# Reshaping a minibinder against aspartate kinase

The target was aspartate kinase from Flavobacteriaceae, possibly a single domain of it: MSGEKDLQQLLKSMRPEHNLGDYVFCKVEKLDGVELNDIEMFFKEKEAITLILKKEIADALKLDYSVVMSWITLTVHSSLEAVGLTAAFSKALSEHEISCNVVAAFYHDHIFIAQKDTEKAMEILNLFSV

The starting binder was an 80-residue miniprotein: QKVYREEAGGYTYSLVEMNGRYRARATDRNGNIVLLRFERDEDGRYHAYFLFSNLDEDDEREFRKEARRVLKEYLRELRQ

Here is the predicted structure of the unmutated complex.
Amino acid sequence: MSGEKDLQQLLKSMRPEHNLGDYVFCKVEKLDGVELNDIEMFFKEKEAITLILKKEIADALKLDYSVVMSWITLTVHSSLEAVGLTAAFSKALSEHEISCNVVAAFYHDHIFIAQKDTEKAMEILNLFSV
Amino acid sequence: QKVYREEAGGYTYSLVEMNGRYRARATDRNGNIVLLRFERDEDGRYHAYFLFSNLDEDDEREFRKEARRVLKEYLRELRQ
Repeated sequence: MSGEKDLQQLLKSMRPEHNLGDYVFCKVEKLDGVELNDIEMFFKEKEAITLILKKEIADALKLDYSVVMSWITLTVHSSLEAVGLTAAFSKALSEHEISCNVVAAFYHDHIFIAQKDTEKAMEILNLFSV
Repeated sequence: QKVYREEAGGYTYSLVEMNGRYRARATDRNGNIVLLRFERDEDGRYHAYFLFSNLDEDDEREFRKEARRVLKEYLRELRQ
């Protein structure tokens, strides 16, 4: 089975789901003072800890951020070994000048898109699985 | 959501109306994927534009012609 046919099947199964809410990327030195249930994602970098939070939580904690984003889940089951899926949807979005911030998770890939681009991003992503 | 499907030119077309506009996905057995949008001009004629394609330029011109034919067939079926 060629990788292109496997990619077609993954893209056909990809149904984007727009999650409610406004989300932001922040950084902290330590997780102290941030409730675990409020954290959508954290990642430990050498410089700091990256967090993804709802905007209202970040505002309440007085954390800095620059871009308000929408959270879209790709409902196809993710594979850490799959080839080409991220490249395909990222290329489609970039050709329309939409920056896509990918979080690869155990069950699904998730993307975070600037809020202004959400409608167009959903249109493009939905079309892959028609 | 209503999806119109047609086999044409070695591709399986899936046409859908999204937000008052027609869109299509076309796939073949070789792994090619094409996403299209259709725009209606002032004379009521539709033009096809790629949202995503991995086709060569020569294939793209012929593909747009076929895609417009598939849309016209769908629109005729809606009138019946």

The target site was mostly helical, comprising E4, Q8, L11 and K12; A88, K91, A92, E95 and H96; and K120, E123, I124, N126, L127 and F128, followed by the loop residue V130. All structures and effects on binding here were computed, so they are plausible estimates rather than measurements.

Each design was made from, and compared with, the best one so far, called the template. Residues belong to the binder unless labelled as the target's.

## Design 1

R23→H + A26→V, both in strand 3, was predicted to boost binding greatly. The starting binder could not be placed reliably, but now H23 hydrogen-bonded to target E123 and lay against target L127. V26 made no lasting contact, though valine may have steadied the strand. Neither replacement could be credited alone, and both entered the template.

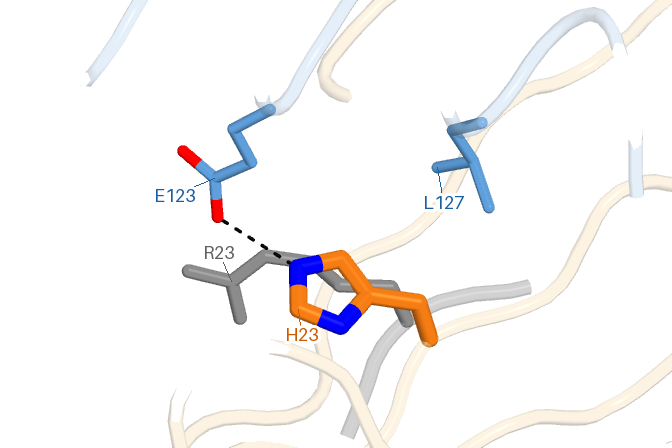
R23→H beside target E123 and L127, with the old side chain gray, the new one orange and target residues blue. Here and below, any dashes link polar atoms that lie close in one sampled model; some don't hold up in repeat predictions, and the text doesn't count them.

## Design 2

D28→L + N32→K was computed to be unfavorable. Both positions, in strands 3 and 4, lost backbone hydrogen bonds with target Q8, and K32 only grazed target E4. R25 also left target L127 and I33 left target F128, suggesting a disturbance across the sheet.

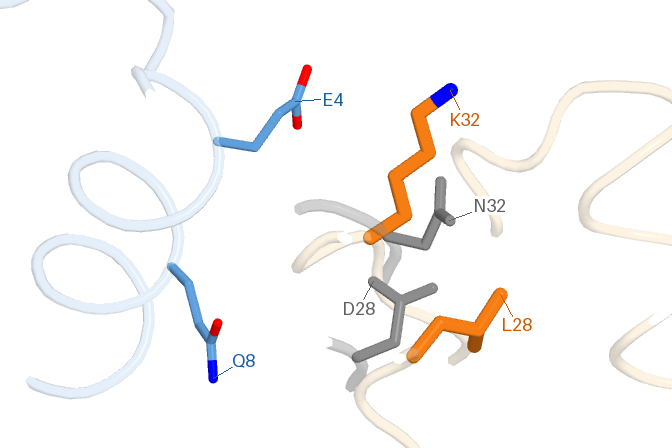
D28→L + N32→K near target E4 and Q8.

## Design 3

V16→S + F52→D was predicted to diminish binding sharply. V16 in strand 2 had rested on target V130, and F52 in strand 5 on target K91, A92 and F128. With polar groups in their place, no reliable pose remained, plausibly because these surfaces needed nonpolar cover.

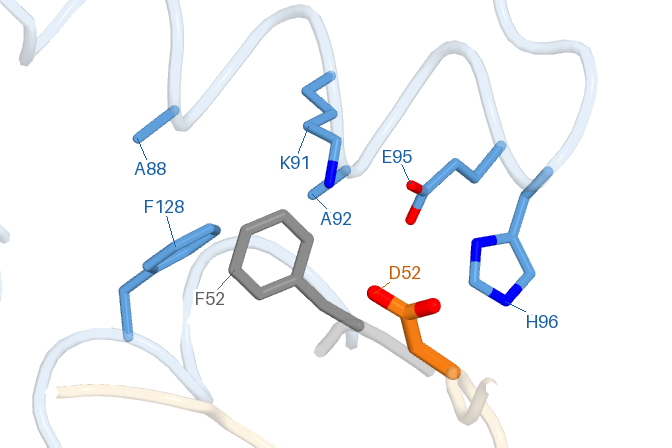
F52→D with target K91, A92, E95 and F128.

## Design 4

For T27→V + N30→D, the computed effect was unfavorable. Valine preserved threonine's packing from strand 3 onto target Q8, and loop residue 30 still brushed target E4. However, D28 and N32 lost their backbone hydrogen bonds with target Q8, perhaps because the turn shifted.

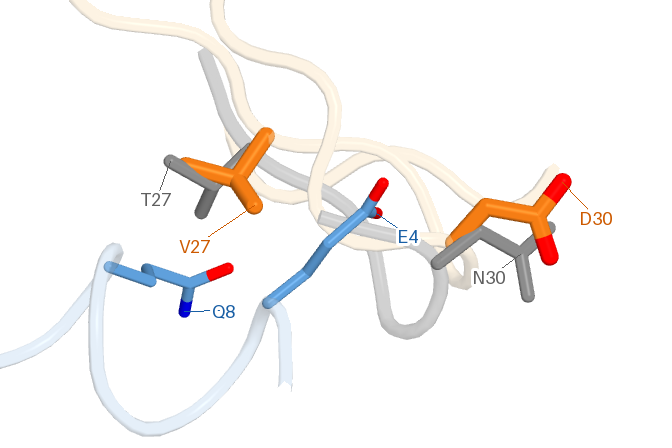
T27→V + N30→D near target E4 and Q8.

## Design 5

A8→L + N30→D left predicted binding about the same and was not kept. Position 8 in strand 1 stayed off the interface, residue 30 still brushed target E4, and G31 gained a backbone hydrogen bond with target Q8. This hinted that T27→V had caused the previous setback.

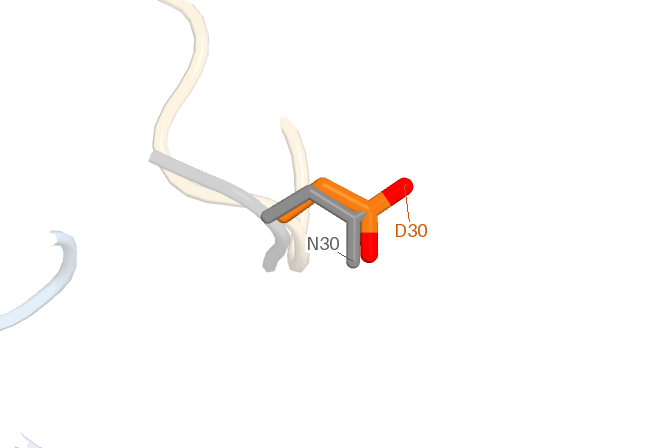
N30→D, with no target residue near enough to draw.

## Design 6

D28→M + L51→Q was computed to be strongly unfavorable, leaving no dependable pose. D28 had formed a backbone hydrogen bond with target Q8, as had L51, in strand 5, with target H96. Side chains can influence how a backbone sits, so either replacement might have been responsible.

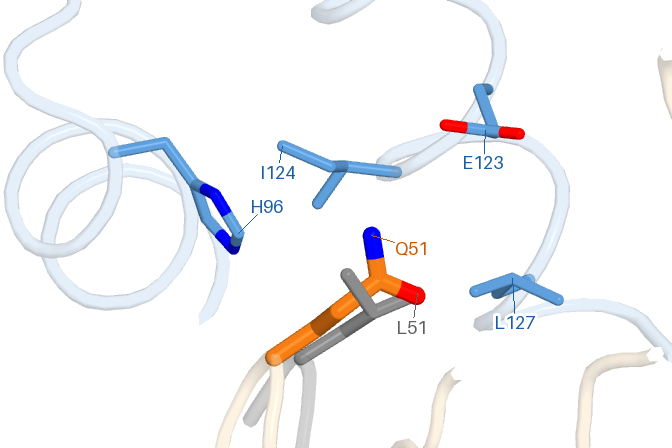
L51→Q with target H96, E123, I124 and L127.

## Design 7

R25→K + L36→I was predicted to boost binding, and this design became the template. Arginine in strand 3 had reached across target Q8, K12, L127, F128 and V130. Lysine concentrated on target F128 and V130, packing against them and hydrogen-bonding to their backbone, whose oxygens plausibly suited its amino group.

Residue 36 in strand 4 still only skimmed target L127, although isoleucine may have favored the strand. M18 gained contact with target N126, while T27, N32 and I33 let go of target Q8.

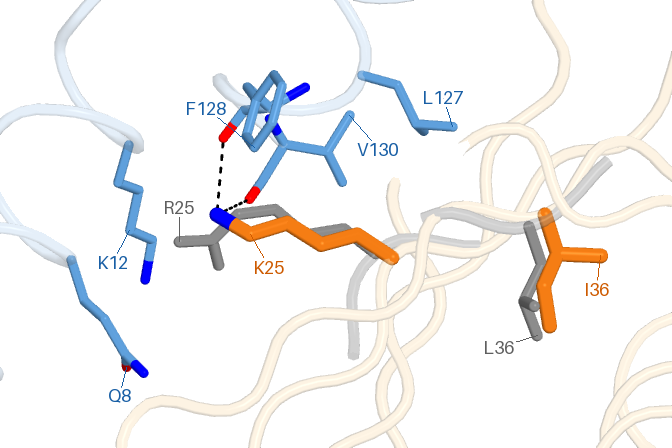
R25→K + L36→I with target Q8, K12, L127, F128 and V130.

## Design 8

S14→R + N54→E was computed to be favorable and was carried forward. Serine in strand 2 had hardly reached target V130, whereas the longer arginine packed against it, despite the nearby positive charge of target K12. Loop residue 54 had no stable contact before or after, but an indirect contribution remained possible.

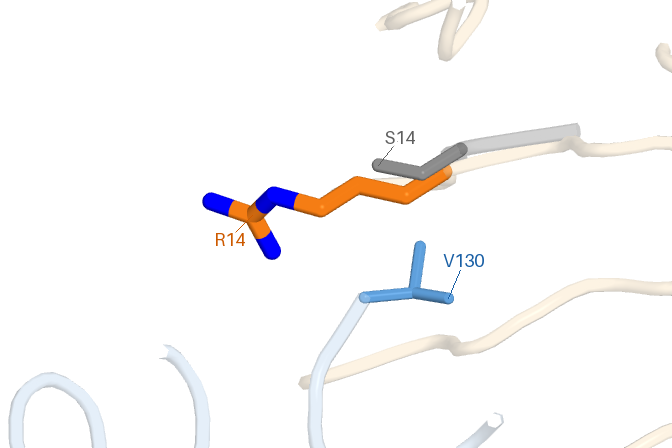
S14→R beside target V130.

## Design 9

With Y22→F + E73→D, predicted binding was essentially unchanged, and the template stood. Both replacements were conservative, and neither position, in strand 3 and the helix respectively, engaged the target in either form.

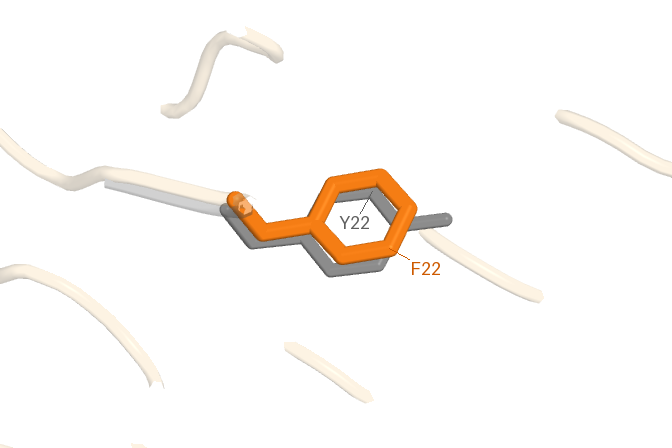
Y22→F, with no target residue close enough to show.

## Design 10

L51→N + F52→I was predicted to diminish binding. Residue 51 traded its contacts with target H96 and E123 for target E95. The F52 ring had covered target K91, A92, E95 and F128, but isoleucine held none of them. New salt bridges from R21 to target E119 and E123 apparently did not compensate, and R37 lost its bridge to target E123.

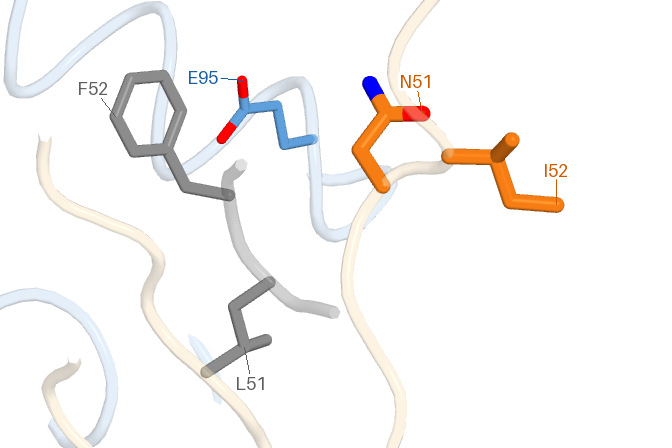
L51→N + F52→I near target E95, with the old binder overlaid on the new pose.

## Design 11

H23→R + F52→Y was computed to be unfavorable. Arginine turned the hydrogen bond with target E123 into a salt bridge, and tyrosine kept the same partners as phenylalanine. Apart from M18 slipping off target L127, the contacts offered little explanation.

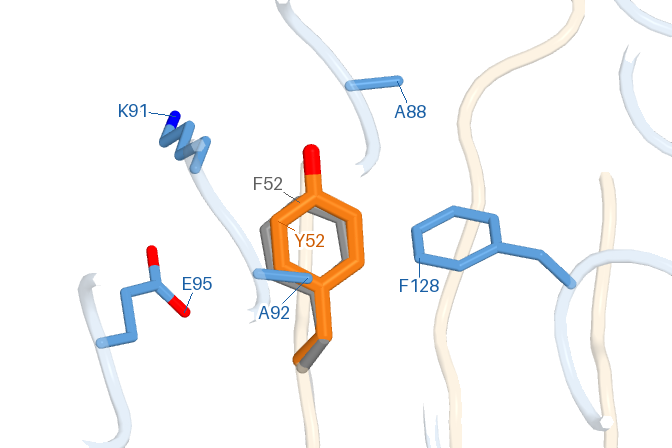
F52→Y with target K91, A92, E95 and F128.

## Design 12

K25→I + Y49→F was predicted to diminish binding severely. Lacking an amino group, isoleucine lost the hydrogen bonds to the backbone of target F128 and V130, and it no longer packed against the former. Residue 49 in strand 5 gave up only a faint touch on target H96, so losing lysine seemed the likelier cause.

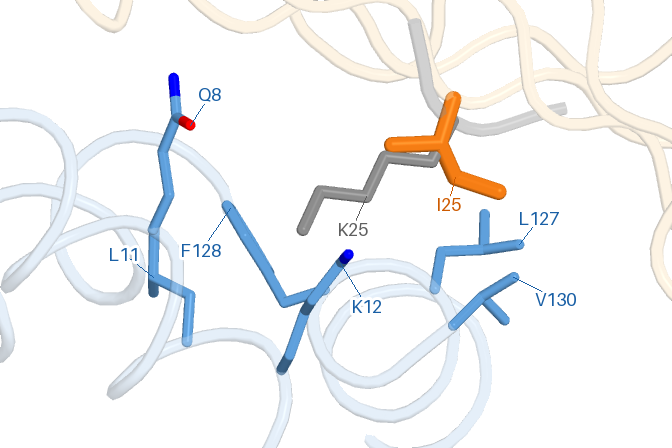
K25→I with target L127, F128 and V130.

## Design 13

The computed effect of L35→V + L51→R was very unfavorable. Residue 35 in strand 4 kept target L127 but left target F128 for target H96 and I124. Residue 51 moved from target H96 and E123 to pair with the backbone of target E95. K25 also lost packing on target F128 and V130, suggesting that the sheet had slid.

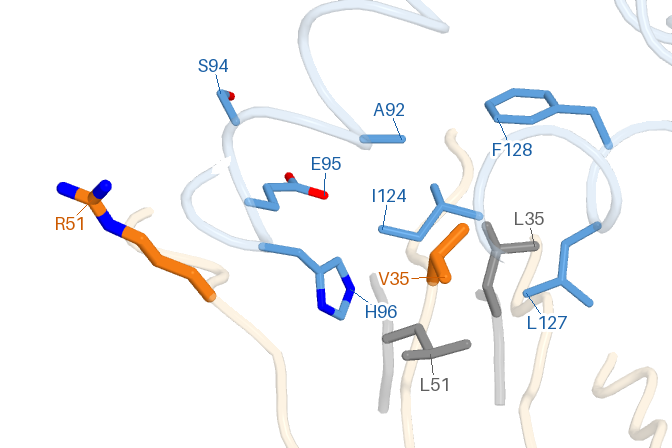
L35→V + L51→R with target E95, H96, I124, L127 and F128.

## Design 14

R14→K + L51→Y was predicted to diminish binding greatly. Lysine reproduced arginine's contacts. Tyrosine kept the backbone bond with target H96, added packing on target H96, K120 and I124, and hydrogen-bonded to target E123. Yet M18 left target E123 and I33 left target F128, so the larger ring may have displaced other parts of the interface.

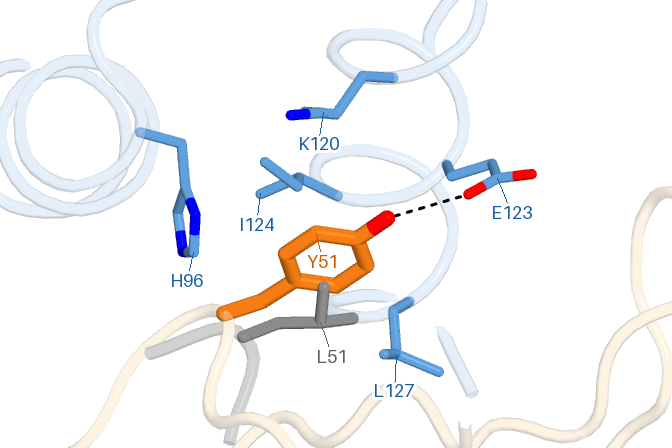
L51→Y with target H96, K120, E123 and I124.

## Design 15

V3→F + F52→A was computed to be unfavorable. Loop residue 3 rested on target V130 either way. Alanine at 52 reached only target A92, and uncovering target K91, E95 and F128 probably accounted for the decline.

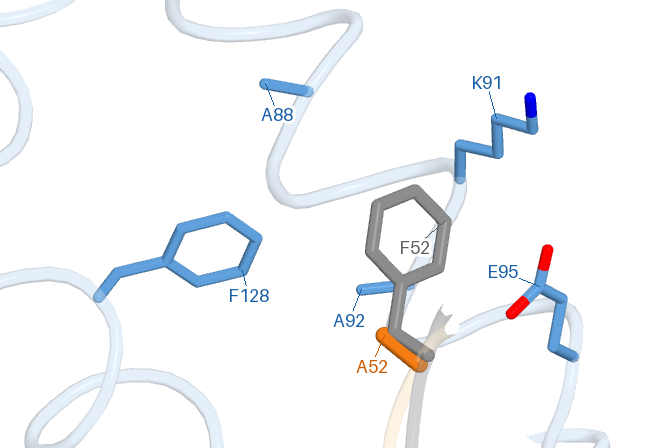
F52→A with target K91, A92, E95 and F128.

## Design 16

For A24→G + I36→S, the prediction was strongly unfavorable. Both positions only grazed target L127 before and after, so contacts did not explain it. Flexible glycine in strand 3, or the loss of a branched hydrophobic residue from strand 4, may have weakened the sheet.

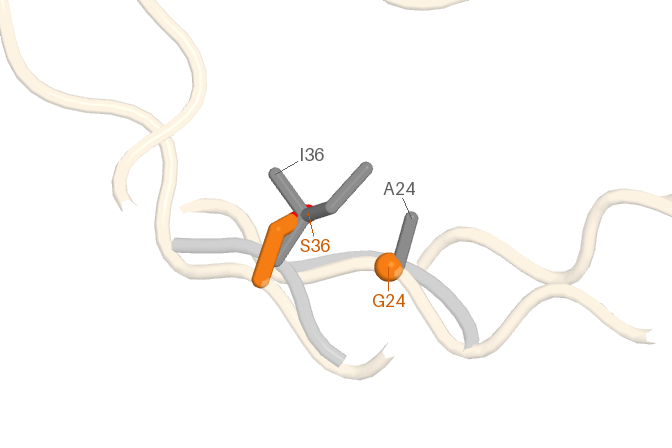
A24→G + I36→S, with no target residue within drawing range.

## Design 17

A8→L + M18→R was predicted to diminish binding. Methionine in strand 2 had lain across target E123, N126 and L127, whereas arginine kept only target N126, hydrogen-bonding to its backbone. Since A8→L again made no steady contact and had seemed harmless in design 5, lost methionine packing was the likelier cause.

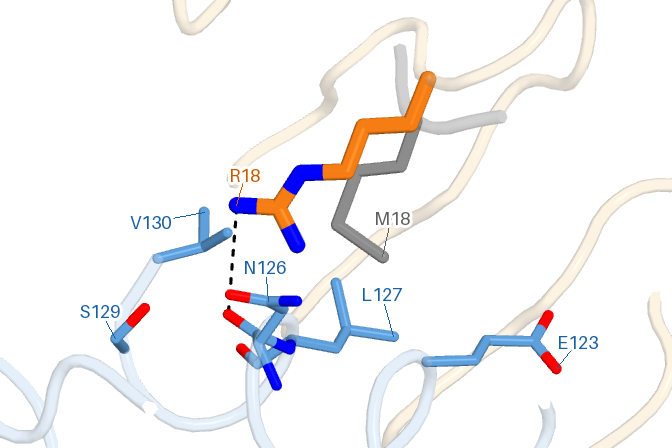
M18→R with target E123, N126 and L127.

## Design 18

V3→L + F52→M was computed to be unfavorable. Leucine loosened the contact with target V130, while methionine retained target A92 and F128 but missed target K91 and E95. A flexible nonpolar chain seemed an incomplete substitute for the flat ring.

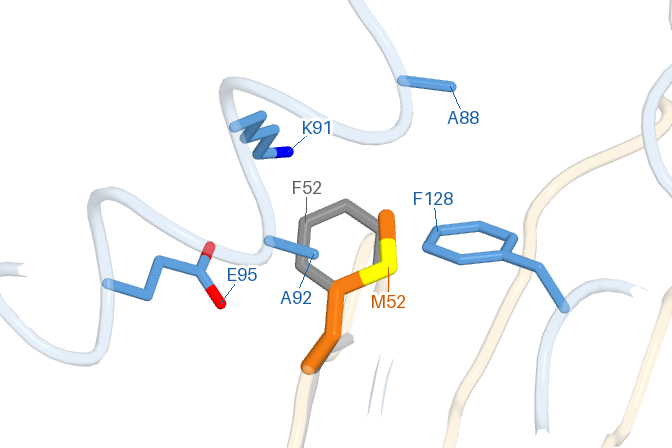
F52→M with target K91, A92, E95 and F128.

## Design 19

A24→S + G31→Y made no appreciable difference to predicted binding and was not adopted. Serine skimmed target L127 as alanine had. Tyrosine in strand 4 packed against target E4 and Q8, which glycine had scarcely reached, without evident benefit.

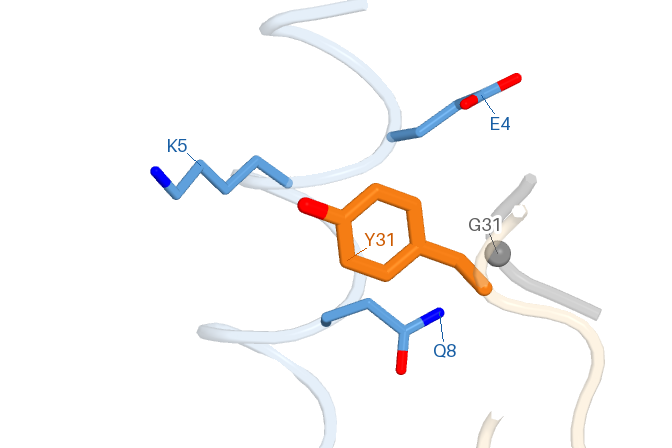
G31→Y with target E4, K5 and Q8.

## The resulting binder

Design 8 was the best overall, with a confidently modelled interface and far better predicted binding than the start. It carried S14→R + R23→H + R25→K + A26→V + L36→I + N54→E.

Its sequence was: QKVYREEAGGYTYRLVEMNGRYHAKVTDRNGNIVLIRFERDEDGRYHAYFLFSELDEDDEREFRKEARRVLKEYLRELRQ

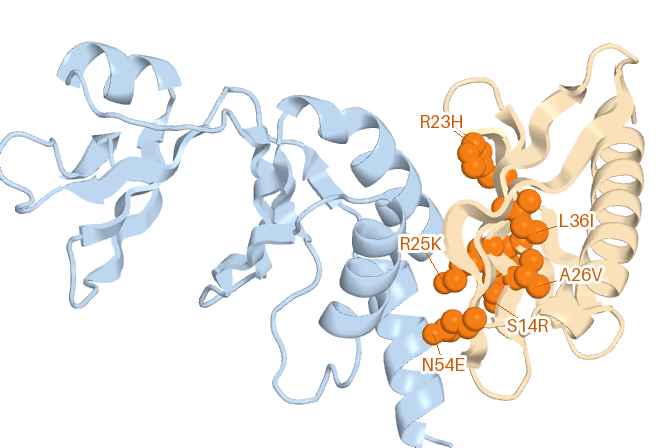
The final complex, with the target pale blue, the binder pale orange and side chains differing from the start as orange spheres.

## What the target wanted

The predictions favored a sheet covering target L127, F128 and V130 with nonpolar side chains, supplied by V3, M18, I33 and L35 and joined by the long chain of R14. They also favored specific polar partners: lysine at 25 for the target's terminal backbone, and H23 and R37 for target E123. In strand 5, they preferred leucine at 51 beside target H96, and phenylalanine at 52 over target K91, A92, E95 and F128.

Because replacements came in pairs, these individual preferences remained inferences. Still, every design that altered L51 or F52 was predicted to bind worse. The predictions also argued against removing the amino group at 25, charging position 18, or combining glycine at 24 with serine at 36, and they gave no evident reward for extra packing around target E4 and Q8.